Biochemist: The target is phosphorylated carbohydrates phosphatase from Dictyoglomus, possibly one domain of it: MKVSAVIFDMDGVIFDTERLGYILWKKACEEFGYIMTEEIYNETVGVNILETERIFKKYLGDIPFDKIYKRKIELTEEYIEKNGIPIKDGLFELLDFLDEKKMPRGIATSTERERAIPLLQRANILNRFDVIVCGDEVEKSKPEPDIFLLTAKKLKVDPKECIVLEDSDNGVLAATRAGMTPLLILDFKPPRPETLSRAYKVFNSLIEVKEYLKEII

The starting design is a 63-residue minibinder: MIKISFYKGGSGFWFLLVASVKDKDGKDTVLASAPFPASVDPKEARREFIKELRKEGYKVELQ

Computed backbone of the complex, before any changes:
Amino acid sequence: MKVSAVIFDMDGVIFDTERLGYILWKKACEEFGYIMTEEIYNETVGVNILETERIFKKYLGDIPFDKIYKRKIELTEEYIEKNGIPIKDGLFELLDFLDEKKMPRGIATSTERERAIPLLQRANILNRFDVIVCGDEVEKSKPEPDIFLLTAKKLKVDPKECIVLEDSDNGVLAATRAGMTPLLILDFKPPRPETLSRAYKVFNSLIEVKEYLKEII
Amino acid sequence: MIKISFYKGGSGFWFLLVASVKDKDGKDTVLASAPFPASVDPKEARREFIKELRKEGYKVELQ
């Protein structure tokens, strides 16, 4: 396998976004007397707020969702302002390794540029990536390949020579459709069986990804 | 020969069992997978997973 670039998803690969989301939804629900569980939260991963409301009401009943959601937003803004979003284990070790190998790297995130750039700046990792492509730069979102193909184009590399680091069903499918090599990093939500079949290899952490890449680049 | 692999999920709330076989090229082809709550005994989860594989018609030998 020839590797000319590594493309990172942001949420679930760089940032521990889903774990934070669970913690803060749980806290918001508890403030109103409701018990949020990881099973309930997992159904909401990757869905919009209207569907999140339907899922919460399915399990928790006729809850004051608008008030809980407003509270969750407040808790999230306060947390990020004070702490930033937690970094996934092994990110800096992997980036240092890629620096040693002079390996080009990019970010391909569904998050809008206005939100993504400040988070990367606060974490002091913005300059560690050669290209950053955000969700508002493409018309078709994951699982369509557009964001990955645009990232490879800006990196000036052949898609067949790109490794993609992803945690999501849609992201792995998008990377496959782009003709790239998807490496699945297990995150908060269990992957679907189809995603496991599409992934070239499965990892528990970015440390394991680093150890694998040492064998092939 | 069916291989059962174990993965510890990134959240710490679950682990994943994956059944696969090697194809002609030596690559693993996934036949089935199942997550289990982290509180479940992995040996018990493996027995349950094998039981489900056998119901689907797969020949799984005890190791």

Where does it sit?

Structural biologist: Its strands cover a largely hydrophobic target surface, including L186, F188, P190, P191, L196 and V202, with binder W14 against L186 and F188 to P190. A binder loop reaches target R19, E38 and N204. All structures and binding effects here are computed, not measured.

Biochemist: The first round is F13P+L16R+V18T. F13 contacts target Y22, E38 and F188, L16 meets P191 and L196, and V18 grazes L196. Does predicted binding get worse or better?

Structural biologist: Much worse, most likely, with no reliable placement on the target. Losing a ring and putting charge against a hydrophobic patch could both hurt, but the substitutions cannot be separated.

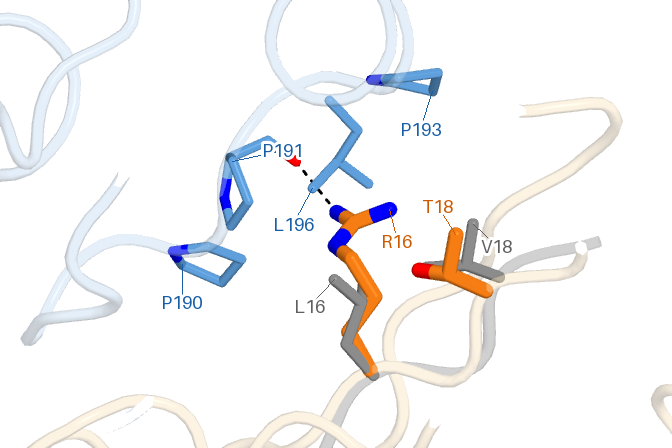
L16R and V18T near target P190, P191, P193 and L196, with old side chains gray, new ones orange and target residues blue. Here and below, any dashes link polar atoms that lie close in one sampled model; some don't hold up in repeat predictions, and the text doesn't count them.

Biochemist: Y7 rests against target L186 and V202. Does Y7F retain, exceed or fall short of the starting design's predicted binding?

Structural biologist: It retains it, so the start remains the running best. Phenylalanine makes the same contacts, suggesting the hydroxyl is dispensable.

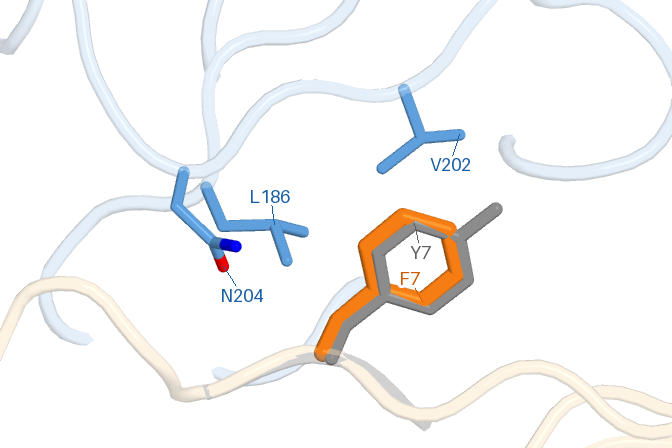
Y7F beside target L186, V202 and N204.

Biochemist: G10's backbone hydrogen-bonds to target R19. How does G10N stack up against the running best?

Structural biologist: Ahead in predicted binding, so it is carried forward. The R19 bond stays, and binder G9 gains a backbone bond to target N204. Asparagine may steady the loop while offering a polar group to a charged neighborhood.

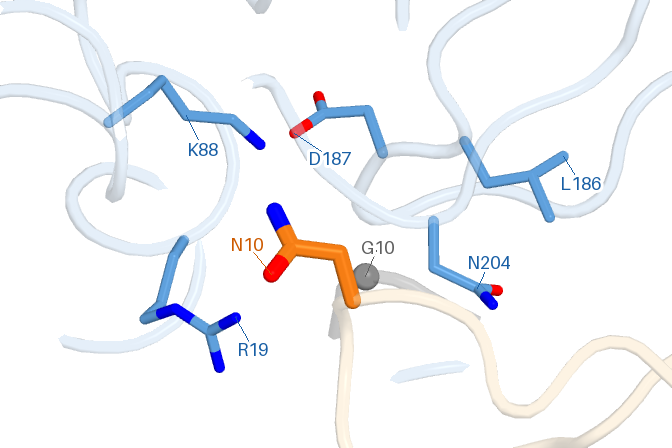
G10N among target R19, K88, L186, D187 and N204.

Biochemist: Neither S5 nor G12 has a lasting target contact. Should I expect S5E+G12S to boost binding?

Structural biologist: No, expect a decline; we keep the running best. E5 finds no partner, while S12 bonds to target E38 through backbone and side chain. The loop gains other bonds too, but binder S11 loses target R19 and binder F13 leaves target Y22. That trade may be unfavorable, though either substitution could be responsible.

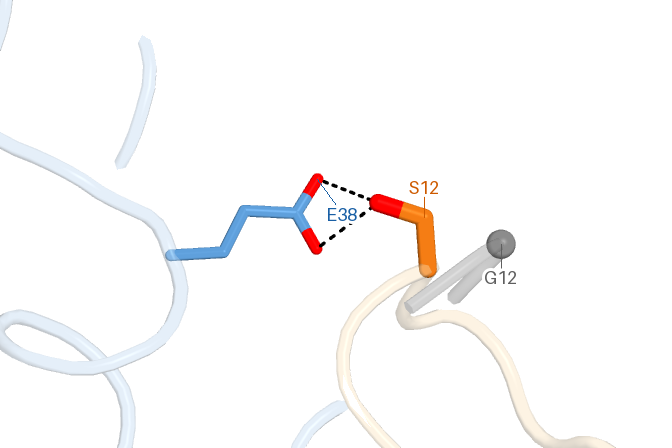
G12S beside target E38.

Biochemist: N10's backbone holds target R19, and G12 still lacks a steady partner. Does N10G+G12S tend to improve or spoil binding?

Structural biologist: It is predicted to spoil it badly. S12 again bonds to target E38, and G10 pairs with the target D187 backbone, but the loop's backbone bonds to target R19 and N204 disappear. Restoring flexible glycine plausibly contributes, given the earlier gain with asparagine.

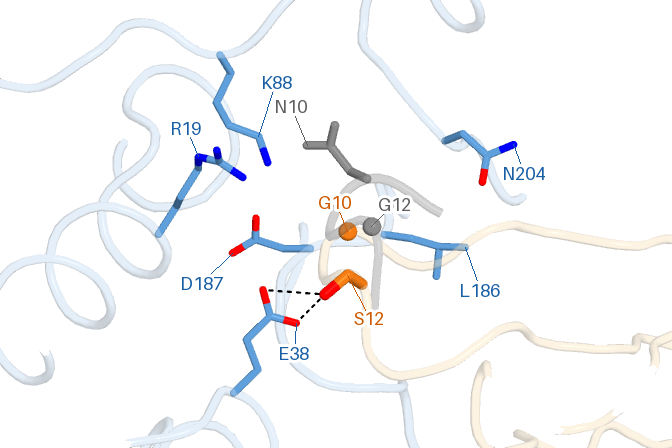
N10G and G12S with target R19, E38, K88, L186, D187 and N204.

Biochemist: L16 lies against target P191 and L196. Is binding worse or better with L16I?

Structural biologist: Worse, by the prediction. Isoleucine only brushes those residues, and binder P35 loses target P190. Branching nearer the backbone probably fills this patch less well, despite equal size.

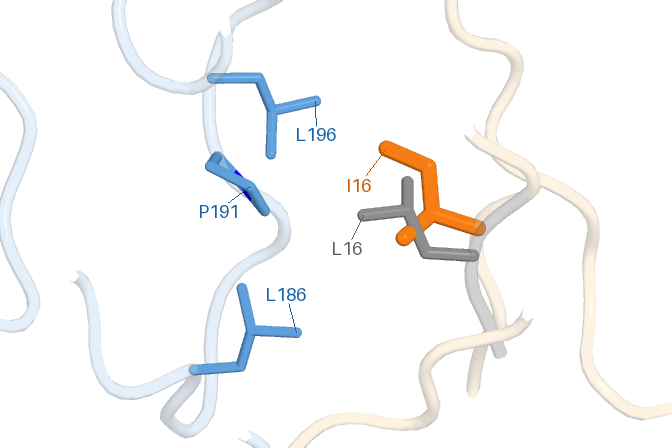
L16I near target L186, P191 and L196.

Biochemist: S11 contacts target F188, and its backbone bonds to R19. Does S11N match, exceed or fall short of the running best?

Structural biologist: Its predicted binding falls far short. Asparagine bonds to the target F188 backbone, but the loop's backbone bonds to target R19 go, as does binder G9's to target N204. A larger side chain seems to displace the loop.

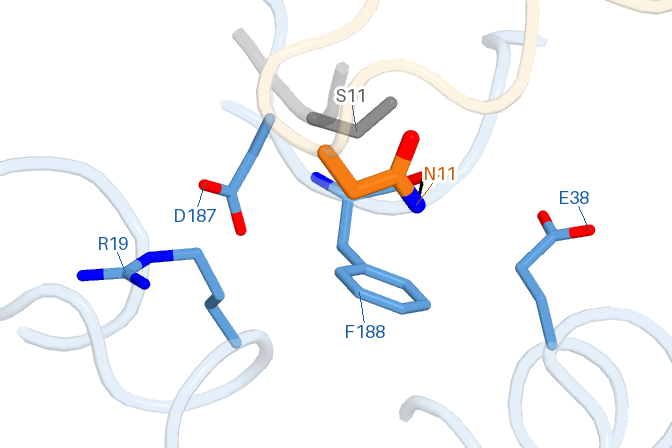
S11N with target R19, E38, D187 and F188.

Biochemist: Back to Y7, against target L186 and V202. How does Y7L stack up?

Structural biologist: Far behind in modelled binding. Leucine hardly reaches either, and although other hydrophobic contacts form, the loop's bonds to target N204 vanish. Since phenylalanine is tolerated, the position probably needs a ring's reach and shape.

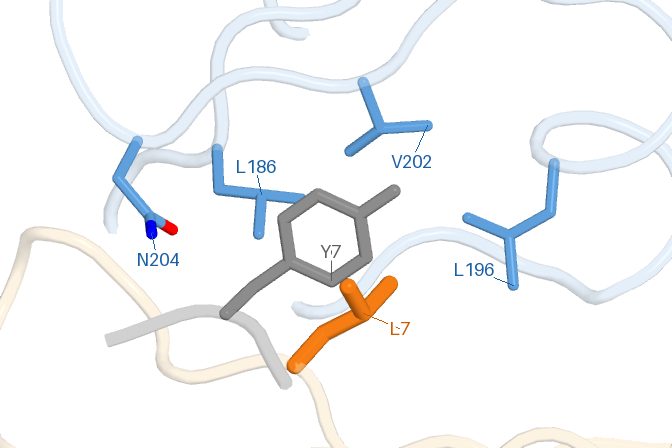
Y7L near target L186, L196, V202 and N204.

Biochemist: F13 touches target Y22, E38 and F188, while K22 has no regular partner. Should I expect a boost from F13I+K22E?

Structural biologist: Yes, a boost is predicted, and both join the running best. I13 sits against target E38, E39 and N42, and E22 forms a salt bridge with target K201. Binder S11 also trades target R19 for E38. A better loop fit, complementary charge or both could explain the gain.

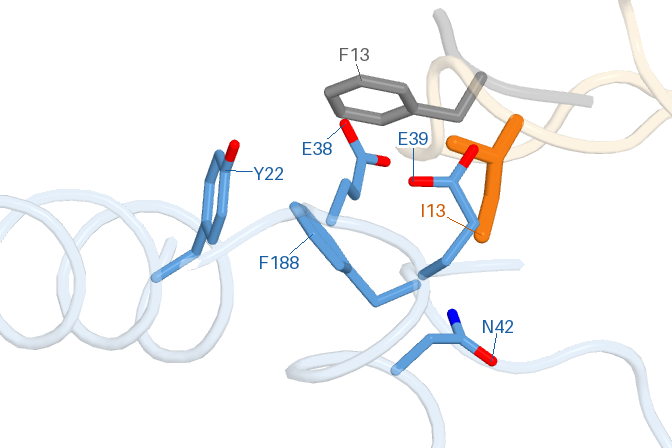
F13I with target Y22, E38, E39, N42 and F188.

Biochemist: N10 now hydrogen-bonds to target D16, R19 and D187 and contacts F188; V18 still grazes L196. Does N10R+V18T improve or spoil binding?

Structural biologist: The prediction has it spoiling binding severely. Arginine forms a salt bridge with target D16 but approaches the positive R19 and K88, and loop bonds to target E38 and N204 drop out. Repulsion may outweigh the bridge, though T18, with no lasting contact, could contribute.

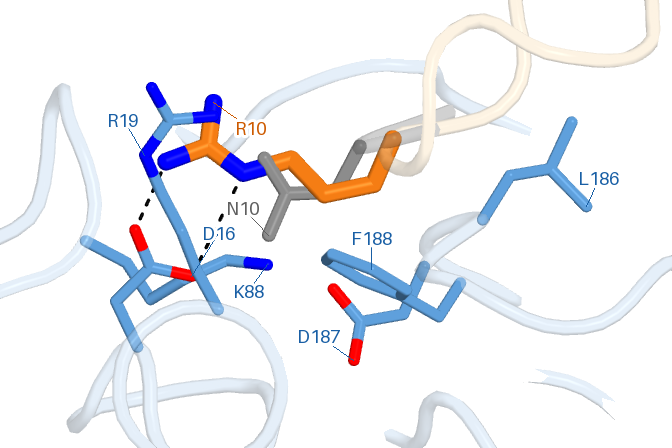
N10R among target D16, R19, K88, L186, D187 and F188.

Biochemist: Take N10L+I13K+L16F. N10 has that polar network, I13 meets target E38, E39 and N42, and L16 meets P191 and L196. Worse or better?

Structural biologist: Far worse, we predict, and no dependable complex emerges. Leucine cannot make asparagine's side-chain hydrogen bonds, and phenylalanine may crowd its patch, but no single cause is isolated.

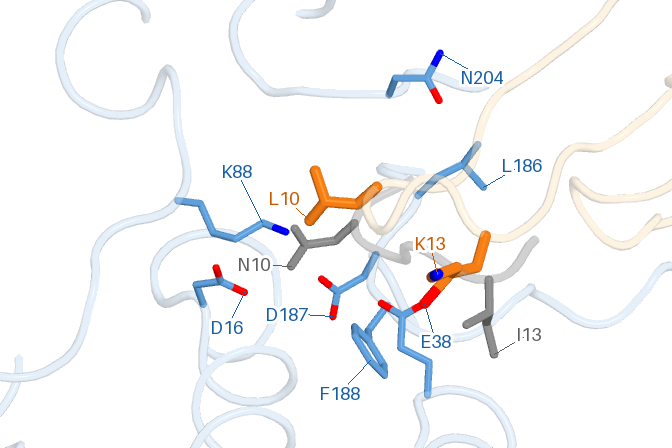
N10L and I13K with target D16, E38, K88, L186, D187, F188 and N204.

Biochemist: Y7 now contacts target L186 and V202 to N204. K27 lies against target Y200 and bonds to the S197 and A199 backbones. Does Y7H+K27P retain, exceed or fall short of the running best?

Structural biologist: It falls far short in predicted binding. H7 keeps only target L186 and V202, and P27 only Y200. Binder D25 and D28 lose their backbone bonds to target Y200, and E22's salt bridge breaks. Proline, lacking an amide hydrogen, may distort this strand, while histidine may be too small and polar.

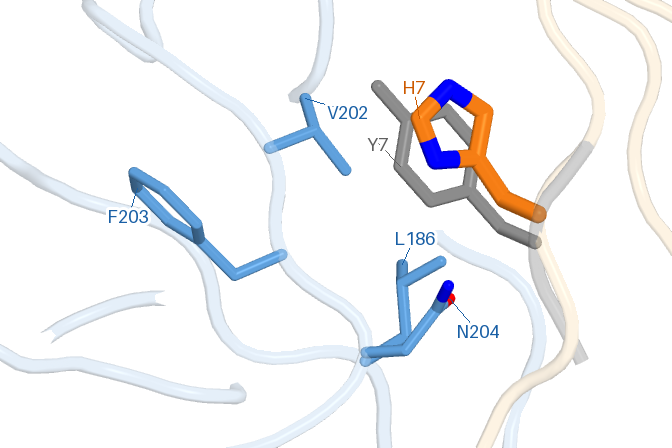
Y7H beside target L186, V202, F203 and N204.

Biochemist: K8's backbone bonds to target N204, E22 and D28 form salt bridges with target K201, and D28 pairs with the Y200 backbone. How does K8G+E22Q+D28E stack up?

Structural biologist: Far behind, by the prediction, with no trustworthy binding arrangement. Glycine may loosen the loop, glutamine removes a charge and glutamate lengthens another's reach; any could matter.

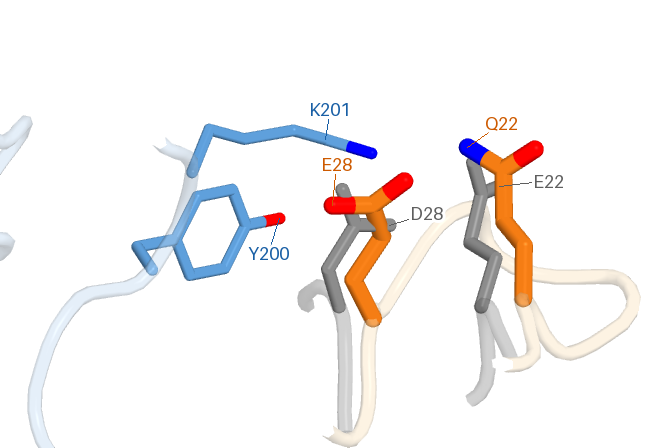
D28E and E22Q near target Y200 and K201, with the variant laid onto the earlier design's pose.

Biochemist: G9's backbone bonds to target N204, S11 meets E38 and F188, and E22 pairs with K201. Should I expect G9A+S11Y+E22G to boost binding?

Structural biologist: No, expect a steep decline. A9 merely skims target D187, Y11 turns to target D16 and R19, and G22 loses the salt bridge. Binder N10 also releases target R19. Crowding in the loop is plausible, as with S11N, but is confounded with the lost charge.

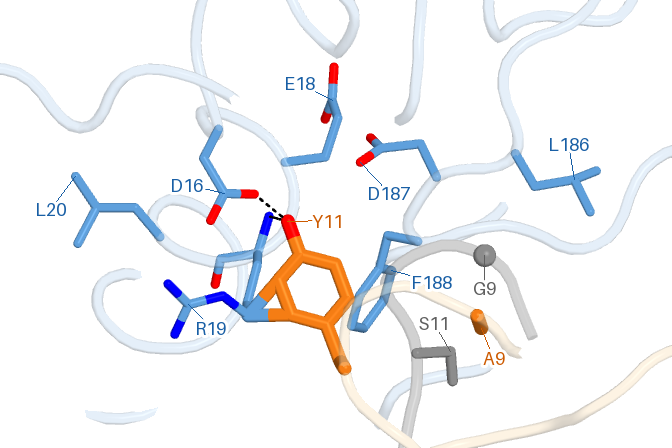
S11Y and G9A among target D16, E18, R19, L20, L186, D187 and F188.

Biochemist: Y7 contacts target L186 and V202 to N204, G12's backbone now bonds to E38, and P35 has no stable contact. Does Y7F+G12S+P35V improve or spoil binding?

Structural biologist: It is predicted to improve it, and becomes the running best. F7 keeps tyrosine's contacts, S12 adds a side-chain bond to target E38, and V35 reaches target P190. Serine may suit a loop already facing E38, unlike in its earlier rounds, but no substitution earns the credit alone.

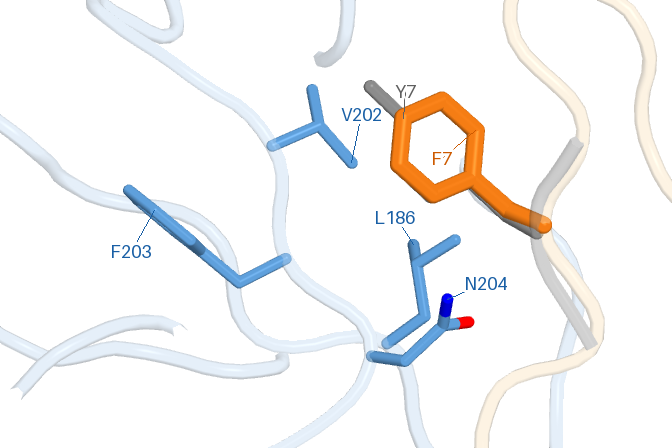
Y7F beside target L186, V202, F203 and N204.

Biochemist: F6 just brushes target N204. Is binding worse or better with F6W?

Structural biologist: Most likely neither, by the prediction, so F6 stays. Tryptophan makes the same glancing contact, suggesting the position is peripheral.

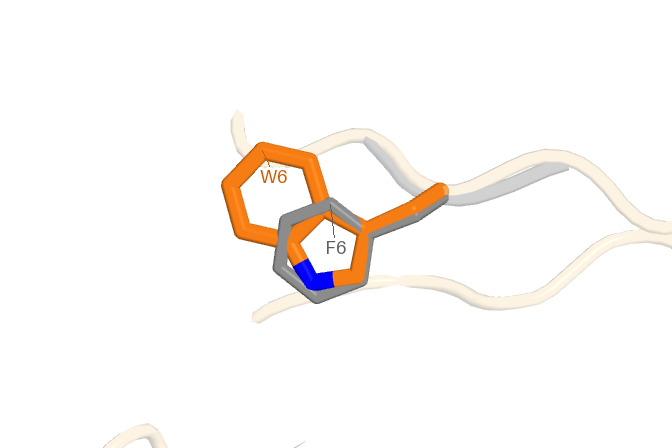
F6W, with no target residue close enough to be drawn.

Biochemist: G9 bonds to target N204. W14 contacts L186, F188, K189 and P190 and bonds to the F188 backbone. Does G9Q+W14M retain, exceed or fall short of the running best?

Structural biologist: Predicted binding falls far short. M14 keeps only target P190. Q9 contacts target L186 and P190 and bonds to the D187 and K189 backbones, but loses N204. It apparently cannot replace tryptophan's broad ring, though either substitution may be costly.

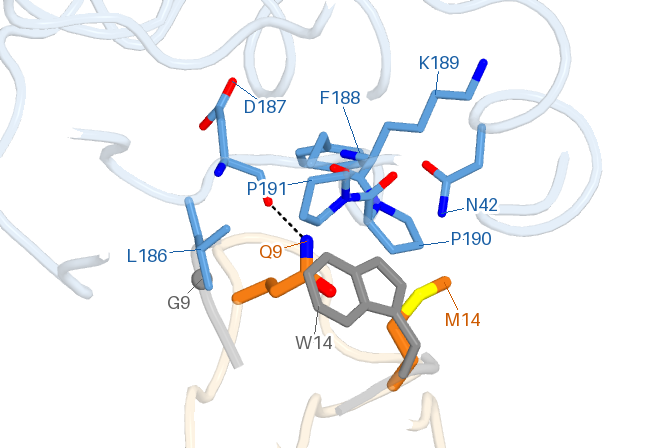
W14M and G9Q with target N42, L186, D187, F188, K189, P190 and P191.

Biochemist: Which design is best overall?

Structural biologist: The one carrying Y7F+G10N+G12S+F13I+K22E+P35V, with a confidently modelled interface and far better predicted binding than the start: MIKISFFKGNSSIWFLLVASVEDKDGKDTVLASAVFPASVDPKEARREFIKELRKEGYKVELQ

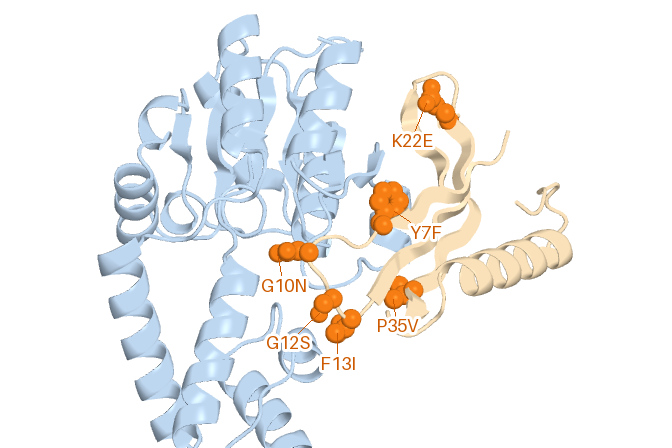
The whole final complex, target pale blue and binder pale orange, with side chains that differ from the start as orange spheres.

Biochemist: What does this target want from a binder?

Structural biologist: The predictions favor shaped hydrophobic contacts flanked by polar ones. They favor phenylalanine or tyrosine at binder position 7 against target L186 and V202, and leucine at 16 against target P191 and L196. In the loop, they favor asparagine at 10 among target D16, R19 and D187, and a small serine at 11 beside target E38.

Less certain, because they change only alongside other positions, are binder G9 by target N204, W14 along target F188 to P190, S12 and I13 by target E38, V35 on target P190, and the acidic E22 and D28 facing target K201.

The predictions disfavor leucine at binder position 7, isoleucine at 16 and asparagine at 11. Combined substitutions also caution against positive charge near target R19 and K88, proline in the strand pairing with target Y200, and any new contact that costs the loop its bonds to target N204.